A minibinder against Schizosaccharomyces pombe peptidase M20 domain-containing protein C757.05c

Target sequence: GPLNFGYLSWGQHSILEQDSVQLISHQSLLPAGDNLISLHKSLVEIESLGGNEVNVSDFLKSYLESKGLTVELQRVSSNPTVRDNVYAYLGSQRNTKVVLTSHIDTVNPFLPYYIEGDKIHGRGSCDAKSSVAAQIFAMLELMSEGKVQEGDLSLLFVVGEEIDGIGMKTVANKLNADWEVAIFGEPTENKLGVGHKGNFRFDVYAHGKACHSGYPQEGFSAIEFLLRQCVKLMDTDLPKSKLLGPSTINIGTIEGGAAANILAAEAKAEVFIRVAEDIETIRDIAEDLFDTEHSEIKVIQYSPPQYLDYDIPGMDTVVLAYATDIPYLSDRKMKIYLFGPGSIREAHGPNEYVTFSQLFEGLNGYKRMVMYNLR

Starting binder sequence: DKVEIEVTYNGRTYEYYFETPEKAIRFIKFLLRRIAKRGAKEVTITVTSEDPEELERLAEEIKEALEKLGYKSVEITVEGNKVTITAKE

The predicted pose of the binder on its target:
Amino acid sequence: GPLNFGYLSWGQHSILEQDSVQLISHQSLLPAGDNLISLHKSLVEIESLGGNEVNVSDFLKSYLESKGLTVELQRVSSNPTVRDNVYAYLGSQRNTKVVLTSHIDTVNPFLPYYIEGDKIHGRGSCDAKSSVAAQIFAMLELMSEGKVQEGDLSLLFVVGEEIDGIGMKTVANKLNADWEVAIFGEPTENKLGVGHKGNFRFDVYAHGKACHSGYPQEGFSAIEFLLRQCVKLMDTDLPKSKLLGPSTINIGTIEGGAAANILAAEAKAEVFIRVAEDIETIRDIAEDLFDTEHSEIKVIQYSPPQYLDYDIPGMDTVVLAYATDIPYLSDRKMKIYLFGPGSIREAHGPNEYVTFSQLFEGLNGYKRMVMYNLR
Amino acid sequence: DKVEIEVTYNGRTYEYYFETPEKAIRFIKFLLRRIAKRGAKEVTITVTSEDPEELERLAEEIKEALEKLGYKSVEITVEGNKVTITAKE
């Protein structure tokens, strides 16, 4: 295929695979100027832990304006810190056919930027600054190629996805921009997400009556009750979704009791169900088992599964086990895609990275998705 | 024998997939009790199975469950490897 200075310099590792090159700072070997890799580096080097995103928002405003885009900062909060979403488009037309969107916050802790072989390390290097960088360059390249014009394409970067979702909530309620297609960036290994499972997380508090274990007829064991009900839940045959596969049940913690010779007066379990289909019925099942005279349920998380568009020919697909900001826009009449570089398995861990090839493939994927939907 | 079930009530349609007819019938009986408790006046169930004898048995068990729940008009329509059961209060 066509040669790309940044990609071939990074992809041809005869220079970078030499022992001396691997020991030297890769910053001195990066291509000069403004390119996908230098933008990604700038984004990753700006700390944007959840709740502390202002510096990356300000950077993006300046950067995108320098590229000729109109940029709006949407204030999400000012207290305790300023937090702004970033919305960018060509000219004055705020409504566009397609929006490319991702989040600019990262999980804790901050991890420094560095390159090791073909891997670009750093907090957010994969989730989700890889998507942010690739989306920006998809737009810039399509602009330079004359393939997008005012009203075709916008960029939307939000705060808070990893912690509270307040960025996309604010977009949904107050940005007042219309789109026909939204393309969300998250690590999908550059495959189209067909959907992601929902989350139903709840605590169960079981109540018994303490007594000496030698006389169990004098009491009621909270632990025994809770264990029996948890087994019934785990034995429940939940329906599968054709697209998302099975719902899964995890009894994440279980605790109770005071001593071996005393029937337990109290017990607690923490339950997490990854929901493939029909969260309301799954909740009814849980309430039937646990909302009784011997126990109660406290709902912690309750979000239904999300189904997505995946109609672009020739692109591989994947089912995702993680949740996104997509549900905040799910009531709108539009197509919604999920796609981005890298693997969630690398994302939230201590060794987060994305590869050069994943970034460039992601860039090309976003361009393909935009052009498909502008047809 | 794998079983697909589609259920429509109160303007919403749900699609379920089961590895065996035994799992399908246990779940659908639970679901129908909850649908009736929620006050649904009409329920439509479509069952798809590659085994025609199991399809017929599942349809009859669903019909009996609906009748026990108080639905007075239960109609069965057969179409290839699918059976549609429509129940009205």
């Amino acid at each position: 295929g066509p040669l790309n200075f940044g990609y071939l310099s990074w992809g041809q590792h005869s220079i970078l695979e030499q022992d001396s090159v691997q020991l030297i700072s890769h910053q001195s070997l990066l291509p000069a100027g403004d390119n996908l890799i230098s933008l990604h580096k700038s984004l990753v080097e700006i700390e944007s832990l959840g709740g502390n995103e202002v510096n990356v928002s300000d950077f993006l405003k300046s950067y995108l304006e320098s590229k000729g885009l109109t940029v709006e900062l949407q204030r999400v909060s000012s207290n305790p810190t300023v937090r702004d979403n970033v919305y960018a488009y060509l000219g004055s037309q705020r409504n566009t056919k397609v929006v490319l969107t991702s989040h600019i916050d990262t999980v804790n802790p901050f991890l420094p930027y560095y390159i090791e072989g073909d891997k670009i390390h750093g907090r957010g290097s994969c989730d989700a600054k890889s998507s942010v960088a690739a989306q920006i360059f998809a737009m810039l390249e399509l602009m330079s190629e004359g393939k997008v014009q005012e009203g075709d394409l916008s960029l939307l970067f939000v705060v808070g996805e990893e912690i509270d979702g307040i960025g996309m909530k604010t977009v949904a309620n107050k940005l007042n921009a219309d789109w026909e297609v939204a393309i969300f960036g998250e690590p999908t290994e550059n495959k189209l997400g067909v959907g992601h499972k929902g989350n139903f997380r709840f605590d169960v508090y079981a109540h018994g009556k303490a007594c000496h274990s030698g006389y169990p007829q004098e009491g009621f064991s909270a632990i025994e009750f809770l264990l029996r009900q948890c087994v019934k839940l785990m034995d429940t045959d939940l329906p599968k979704s054709k697209l998302l596969g099975p719902s899964t049940i995890n009894i994440g913690t279980i605790e109770g009791g005071a001593a071996a010779n005393i029937l337990a007066a109290e017990a607690k379990a923490e339950v997490f169900i990854r929901v493939a289909e029909d969260i309301e019925t799954i909740r009814d099942i849980a309430e039937d088992l646990f909302d009784t005279e011997h126990s109660e349920i406290k709902v912690i998380q309750y979000s239904p599964p999300q189904y997505l568009d995946y109609d672009i020919p020739g692109m591989d697909t994947v089912v995702l086990a993680y949740a996104t900001d997509i549900p905040y826009l799910s009531d709108r009449k539009m197509k919604i895609y999920l796609f981005g570089p890298g693997s969630i398995r690398e994302a939230h861990g201590p060794n987060e990275y994305v590869t050069f090839s994943q970034l460039f493939e992601g860039l090309n994927g976003y361009k393909r998705m935009v052009m498909y939907n502008l047809r | 024998d794998k079983v697909e079930i589609e259920v429509t009530y109160n303007g919403r349609t749900y699609e379920y997939y089961f590895e065996t007819p035994e799992k399908a019938i246990r779940f659908i009986k639970f679901l129908l009790r909850r649908i009736a408790k929620r006050g649904a006046k009409e329920v439509t169930i479509t069952v798809t199975s590659e085994d025609p004898e199991e399809l017929e048995r599942l349809a009859e068990e669903i019909k009996e469950a609906l009748e026990k729940l108080g639905y007075k008009s239960v109609e069965i329509t057969v179409e290839g490897n699918k059976v549609t059961i429509t129940a009205k209060e």

All structures here are computed models, and the binding outcomes are predictions rather than measurements.

1. The predicted interaction between the target and the F30M+R34M variant is unaffected, remaining as poor as at the start. Both mutations lie in the binder's first helix. Neither design can be placed reliably on the target, so the starting sequence stays the baseline.

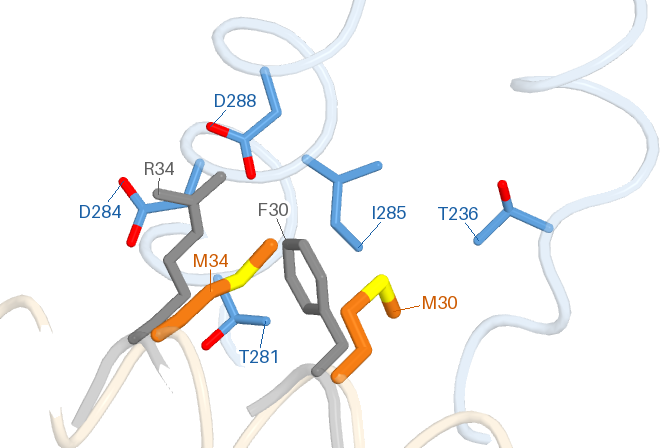
F30M+R34M with target T236, T281, D284, I285 and D288, showing old side chains in gray, new ones in orange and target residues in blue. Dashes in these pictures mark polar contacts in a single prediction; some don't hold up in repeat predictions, and the text doesn't count them.

2. With F30Y, predicted binding goes up, and this becomes the baseline. The binder now docks with Y30 against target helix residues T281 and I285, hydrogen bonding to D288 and the I285 backbone. Tyrosine differs from phenylalanine only by a hydroxyl, so these bonds probably help settle the pose.

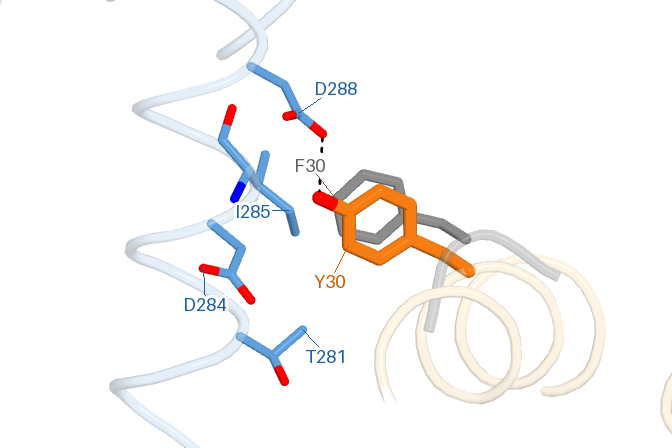
F30Y with target T281, D284, I285 and D288.

3. Under K23W+Y30M, predicted affinity for the target goes down sharply, and no dependable pose remains. In the baseline, binder helix residue K23 rests against target D237. A bulky, neutral tryptophan may suit that acidic neighbor poorly, although the Y30 hydroxyl is removed at the same time.

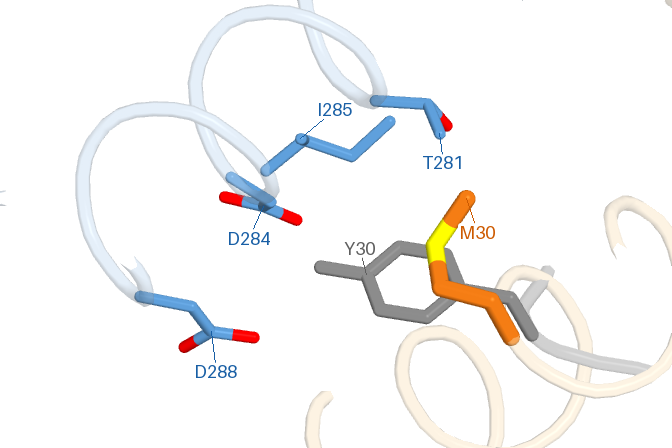
Y30M with target T281, D284, I285 and D288.

4. The modeled interaction with the Y30M+I35L variant is essentially unaffected, and the baseline stands. M30 keeps the packing against target T281 and I285 without the hydrogen bonds, while helix position 35 stays off the interface. Binder R34 gains contact with target I285 and binder R38 with target T281, perhaps offsetting those bonds and some packing lost by binder F18 and F27.

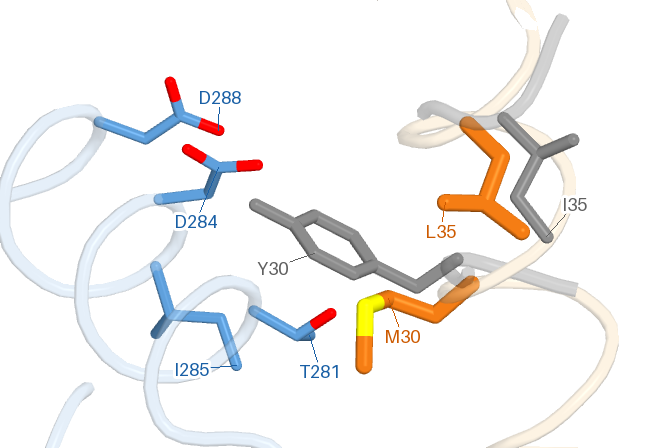
Y30M+I35L with target T281, D284, I285 and D288.

5. With E22R+Y30M, predicted binding goes down slightly. Binder helix position 22 has no lasting target contact with either charge. M30 again packs without hydrogen bonding, and binder F27 loses target T281. These losses may narrowly outweigh new packing between binder R34 and target I285.

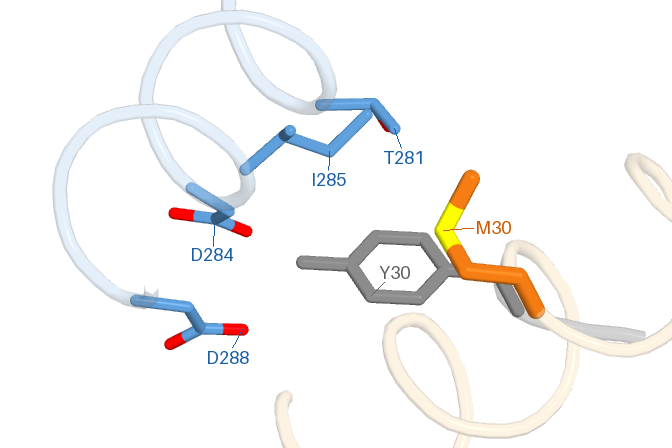
Y30M beside target T281, D284, I285 and D288.

6. Under T20N+R26Y, expected affinity goes down, and the binder's placement becomes uncertain. Binder loop residue T20 has no steady contact in the baseline, whereas helix residue R26 forms a salt bridge with target D237. Losing that charge pair is a plausible cause, but the mutations are not tested separately.

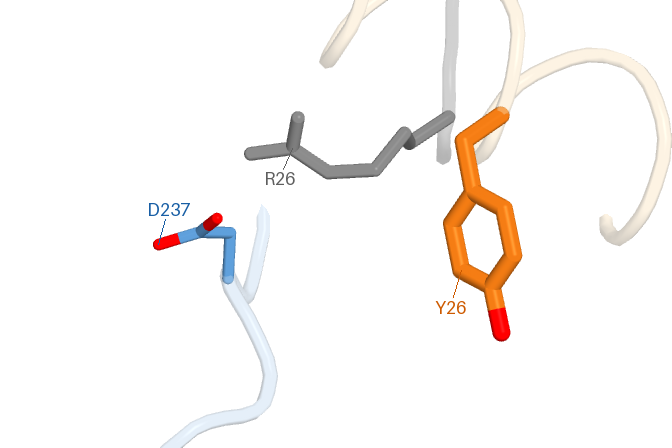
R26Y with target D237.

7. The predicted interaction with the R12Y+Y30M variant suffers, and no clear docking emerges. R12, on the binder's second strand, has no steady target contact to lose. Since M30 docks in variants 4 and 5, the missing Y30 hydrogen bonds do not fully explain the result.

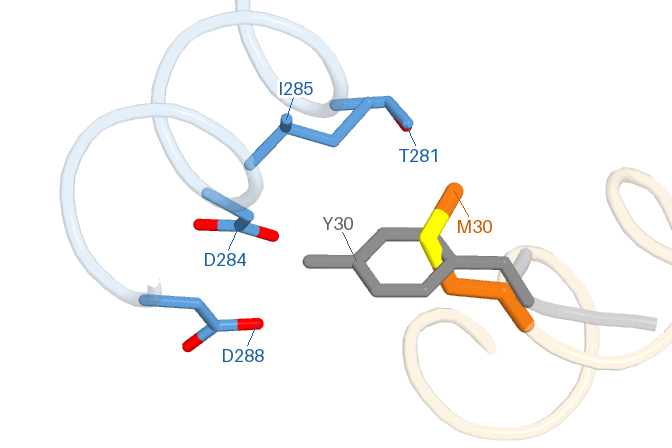
Y30M alongside target T281, D284, I285 and D288.

8. With K2E, computed binding goes up, and the mutation joins F30Y in the baseline. Neither residue at this binder loop position touches the target consistently, so direct contacts do not explain the gain. A longer-range effect of the charge reversal is possible.

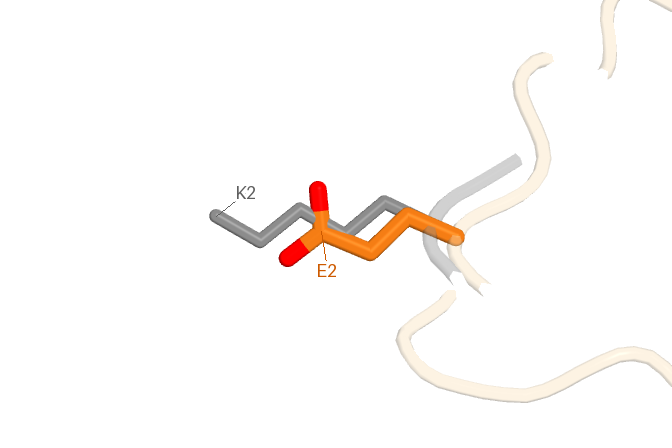
K2E, with no target residue near enough to draw.

9. Under E2K+E19D+Y30M, predicted affinity goes down. In a binder loop, D19 preserves the packing and salt bridge that E19 makes with target K240. Position 30 loses its hydrogen bonds, and binder R34 trades a salt bridge with target D284 for packing against I285. Binder Y14 gains a hydrogen bond to target E280. Undoing the helpful K2E probably contributes to the net loss.

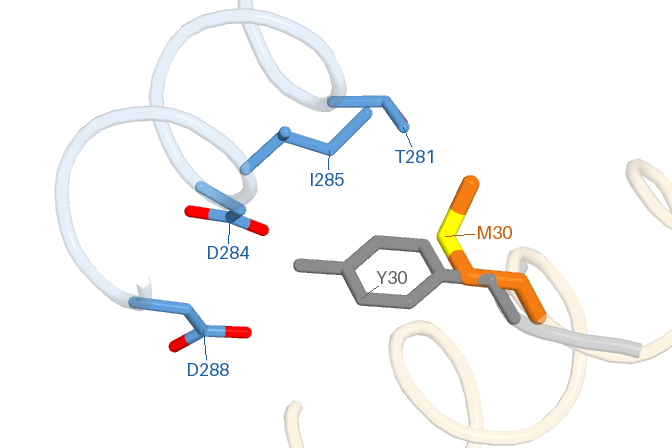
Y30M with target T281, D284, I285 and D288.

10. The modeled interaction with the E2K+Y16W+Y30M variant suffers badly, leaving no reliable pose. In the baseline, Y16 on the binder's second strand lies against target P239, E277 and D278 and hydrogen bonds to D278. Tryptophan is larger and lacks the hydroxyl, which may compound the effects of the other mutations.

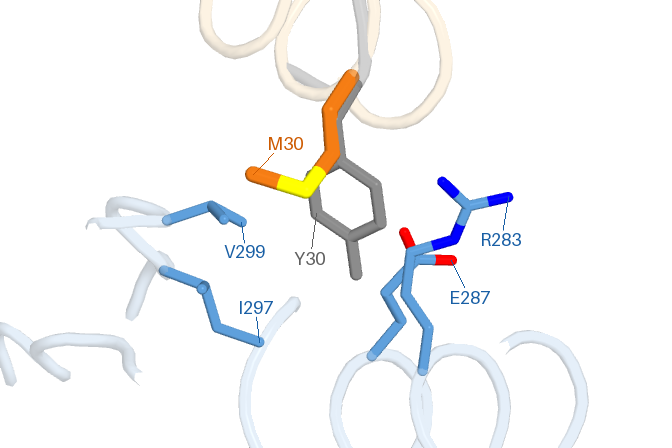
Y30M, with the old binder overlaid on the new pose and target R283, E287, I297 and V299 drawn.

11. With E2K+F27M+Y30M, predicted binding goes down steeply, and the docking is again uncertain. Binder helix residue F27 normally sits against target P239 and T281. Replacing neighboring rings with flexible methionines may leave this helix face poorly shaped for the target, though E2 is also lost.

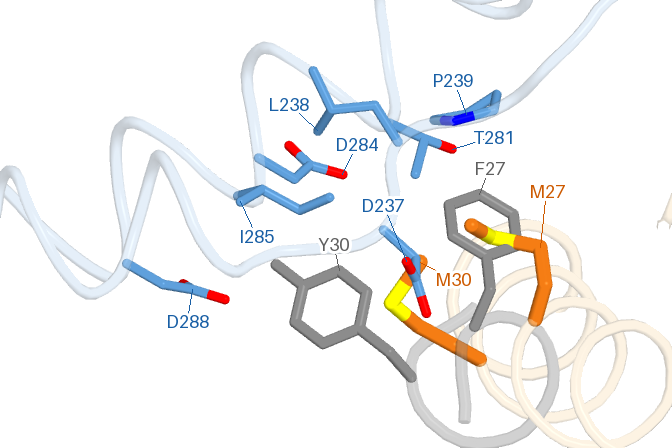
F27M+Y30M with target residues including P239, T281, I285 and D288.

12. Under E2K+Y30I, expected affinity goes down sharply, with no well-defined complex. Isoleucine cannot reproduce the Y30 hydrogen bonds to target D288 and the backbone of D284 and I285. Variant 2 also carries K2 and does dock, so isoleucine appears a poor substitute in this background.

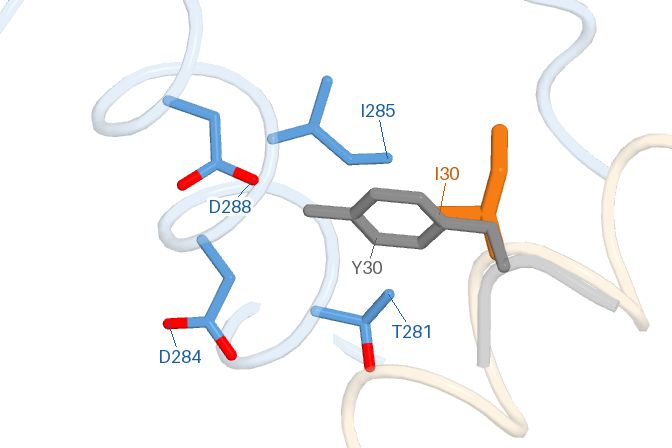
Y30I with target T281, D284, I285 and D288.

13. The predicted interaction with the E22R+R26W+Y30I variant benefits, and all three mutations enter the baseline. Position 26 exchanges its salt bridge with target D237 for packing against T236, I285 and L289. I30 rests on target T281, D284 and I285, while R22 makes no steady contact. Elsewhere, binder E2 pairs with target K240, binder F18 reaches target L238, and the binder's E19 backbone hydrogen bonds to target D237, while binder R12, Y14 and R38 lose contacts with target acids. A ring on the largely hydrophobic patch may make the Y30 hydrogen bonds dispensable, but no mutation is isolated.

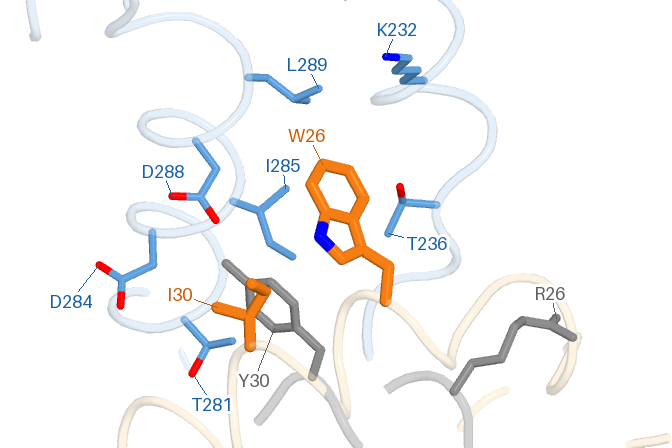
R26W+Y30I with target residues including T236, T281, D284, I285 and L289.

14. With R12E+W26Y+K37R, modeled binding goes up, making this the baseline. Y26 retains the packing against target T236, I285 and L289 and adds a hydrogen bond to D288, which binder I30 now also touches. Binder R34 gains a hydrogen bond to target T281 and loses packing against D284. Positions 12 and 37 stay off the interface, so the new hydroxyl is a plausible but unproven cause. Y26 also appears in the poorly scoring variant 6, suggesting that its value depends on the surrounding sequence.

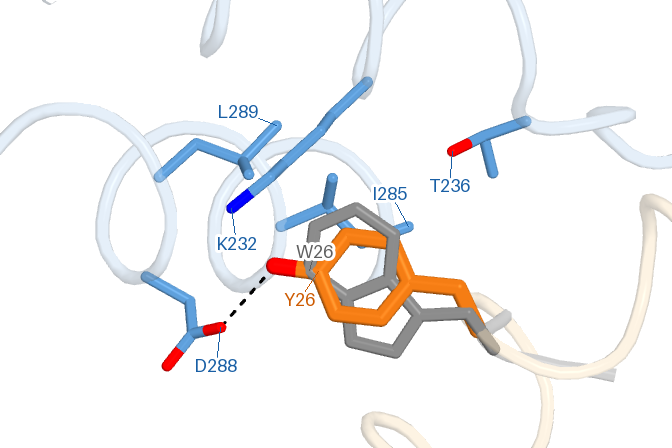
W26Y with target K232, T236, I285, D288 and L289.

15. Under E2D+E19Q+R38K, predicted affinity holds roughly steady, and the baseline is kept. The shorter D2 still forms a salt bridge with target K240. Q19 keeps the hydrogen bond to target D237, presumably because it uses the binder's backbone. Helix position 38 loses its salt bridge with target E280, and binder Y17 stops packing against target K240, at little apparent net cost.

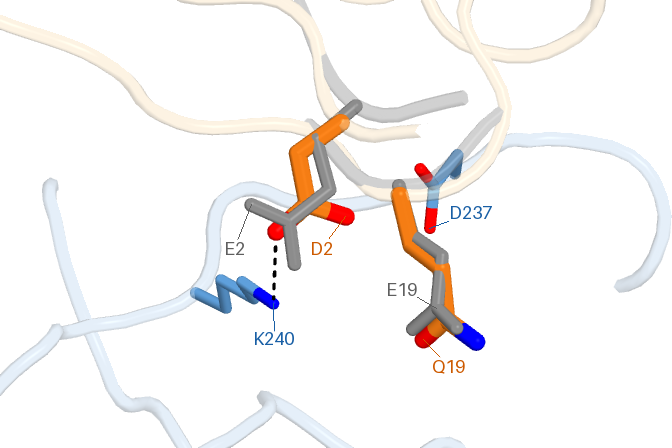
E2D+E19Q with target D237 and K240.

16. The computed interaction with the T20R variant is largely unaffected, so the mutation is not retained. R20 keeps the backbone hydrogen bond to target D237 and adds packing and a salt bridge there. Binder D1, Y16 and E19 also gain packing. However, binder K23 loses target D237 and binder E2 loses its bridge to target K240, so gains and losses may cancel.

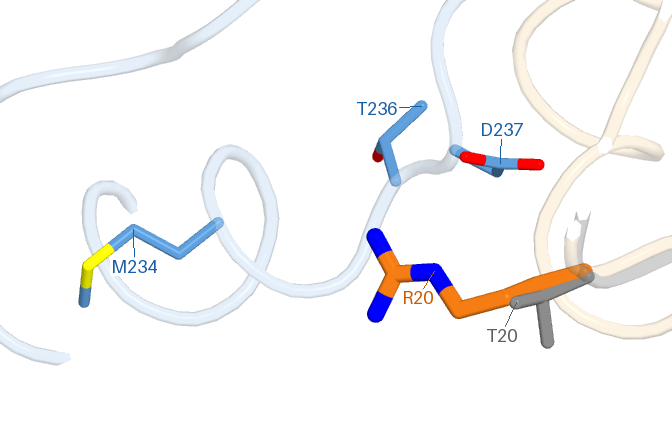
T20R with target M234, T236 and D237.

17. With E15T+A24S, predicted binding stays about where it is, and the baseline is unchanged. Binder strand position 15 has no steady target contact, and helix position 24 only grazes target D237 as either alanine or serine. Binder E2 gains packing against target K240, but both mutated sites seem peripheral.

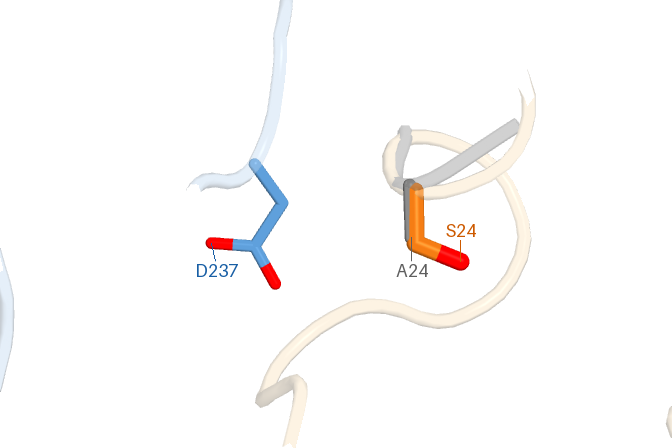
A24S with target D237.

The best design is variant 14, which carries K2E+R12E+E22R+R26Y+F30I+K37R relative to the start. It is predicted to bind far better, with a confidently modeled interface.

Final binder sequence: DEVEIEVTYNGETYEYYFETPRKAIYFIKILLRRIARRGAKEVTITVTSEDPEELERLAEEIKEALEKLGYKSVEITVEGNKVTITAKE

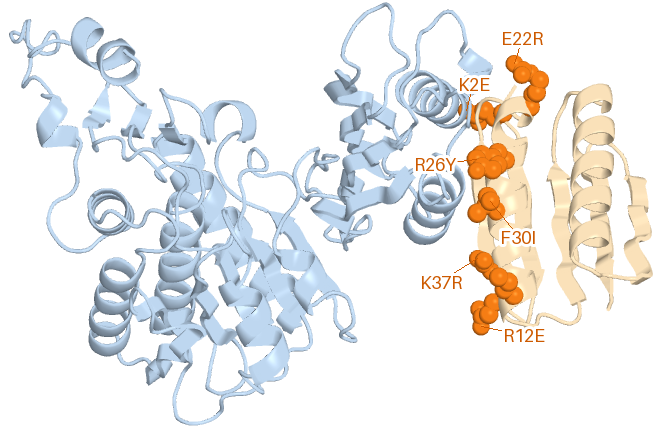
The final complex, with the target in pale blue, the binder in pale orange and side chains that differ from the start as orange spheres.

The predictions favor a binder helix that covers target T281, I285 and L289 with aromatic and hydrophobic side chains. The best combination is Y26, F27 and I30, with the tyrosine hydrogen bonding to target D288. While position 26 is arginine, tyrosine serves well at 30 and isoleucine does not, so these sites are best chosen together. Binder R33, R34 and R38 meet the target's acidic D278, E280, D284 and D288, although the R38 bridge appears dispensable.

Along the target loop from D237 to K242, the favored design places aromatic Y16, Y17 and F18, backbone hydrogen bonds from positions 17, 19 and 20, and K23 beside target D237. An acidic residue at binder position 2 pairs with target K240. The predictions disfavor lysine at 2. They also caution against Y16W, K23W and F27M, though each appears only alongside other mutations.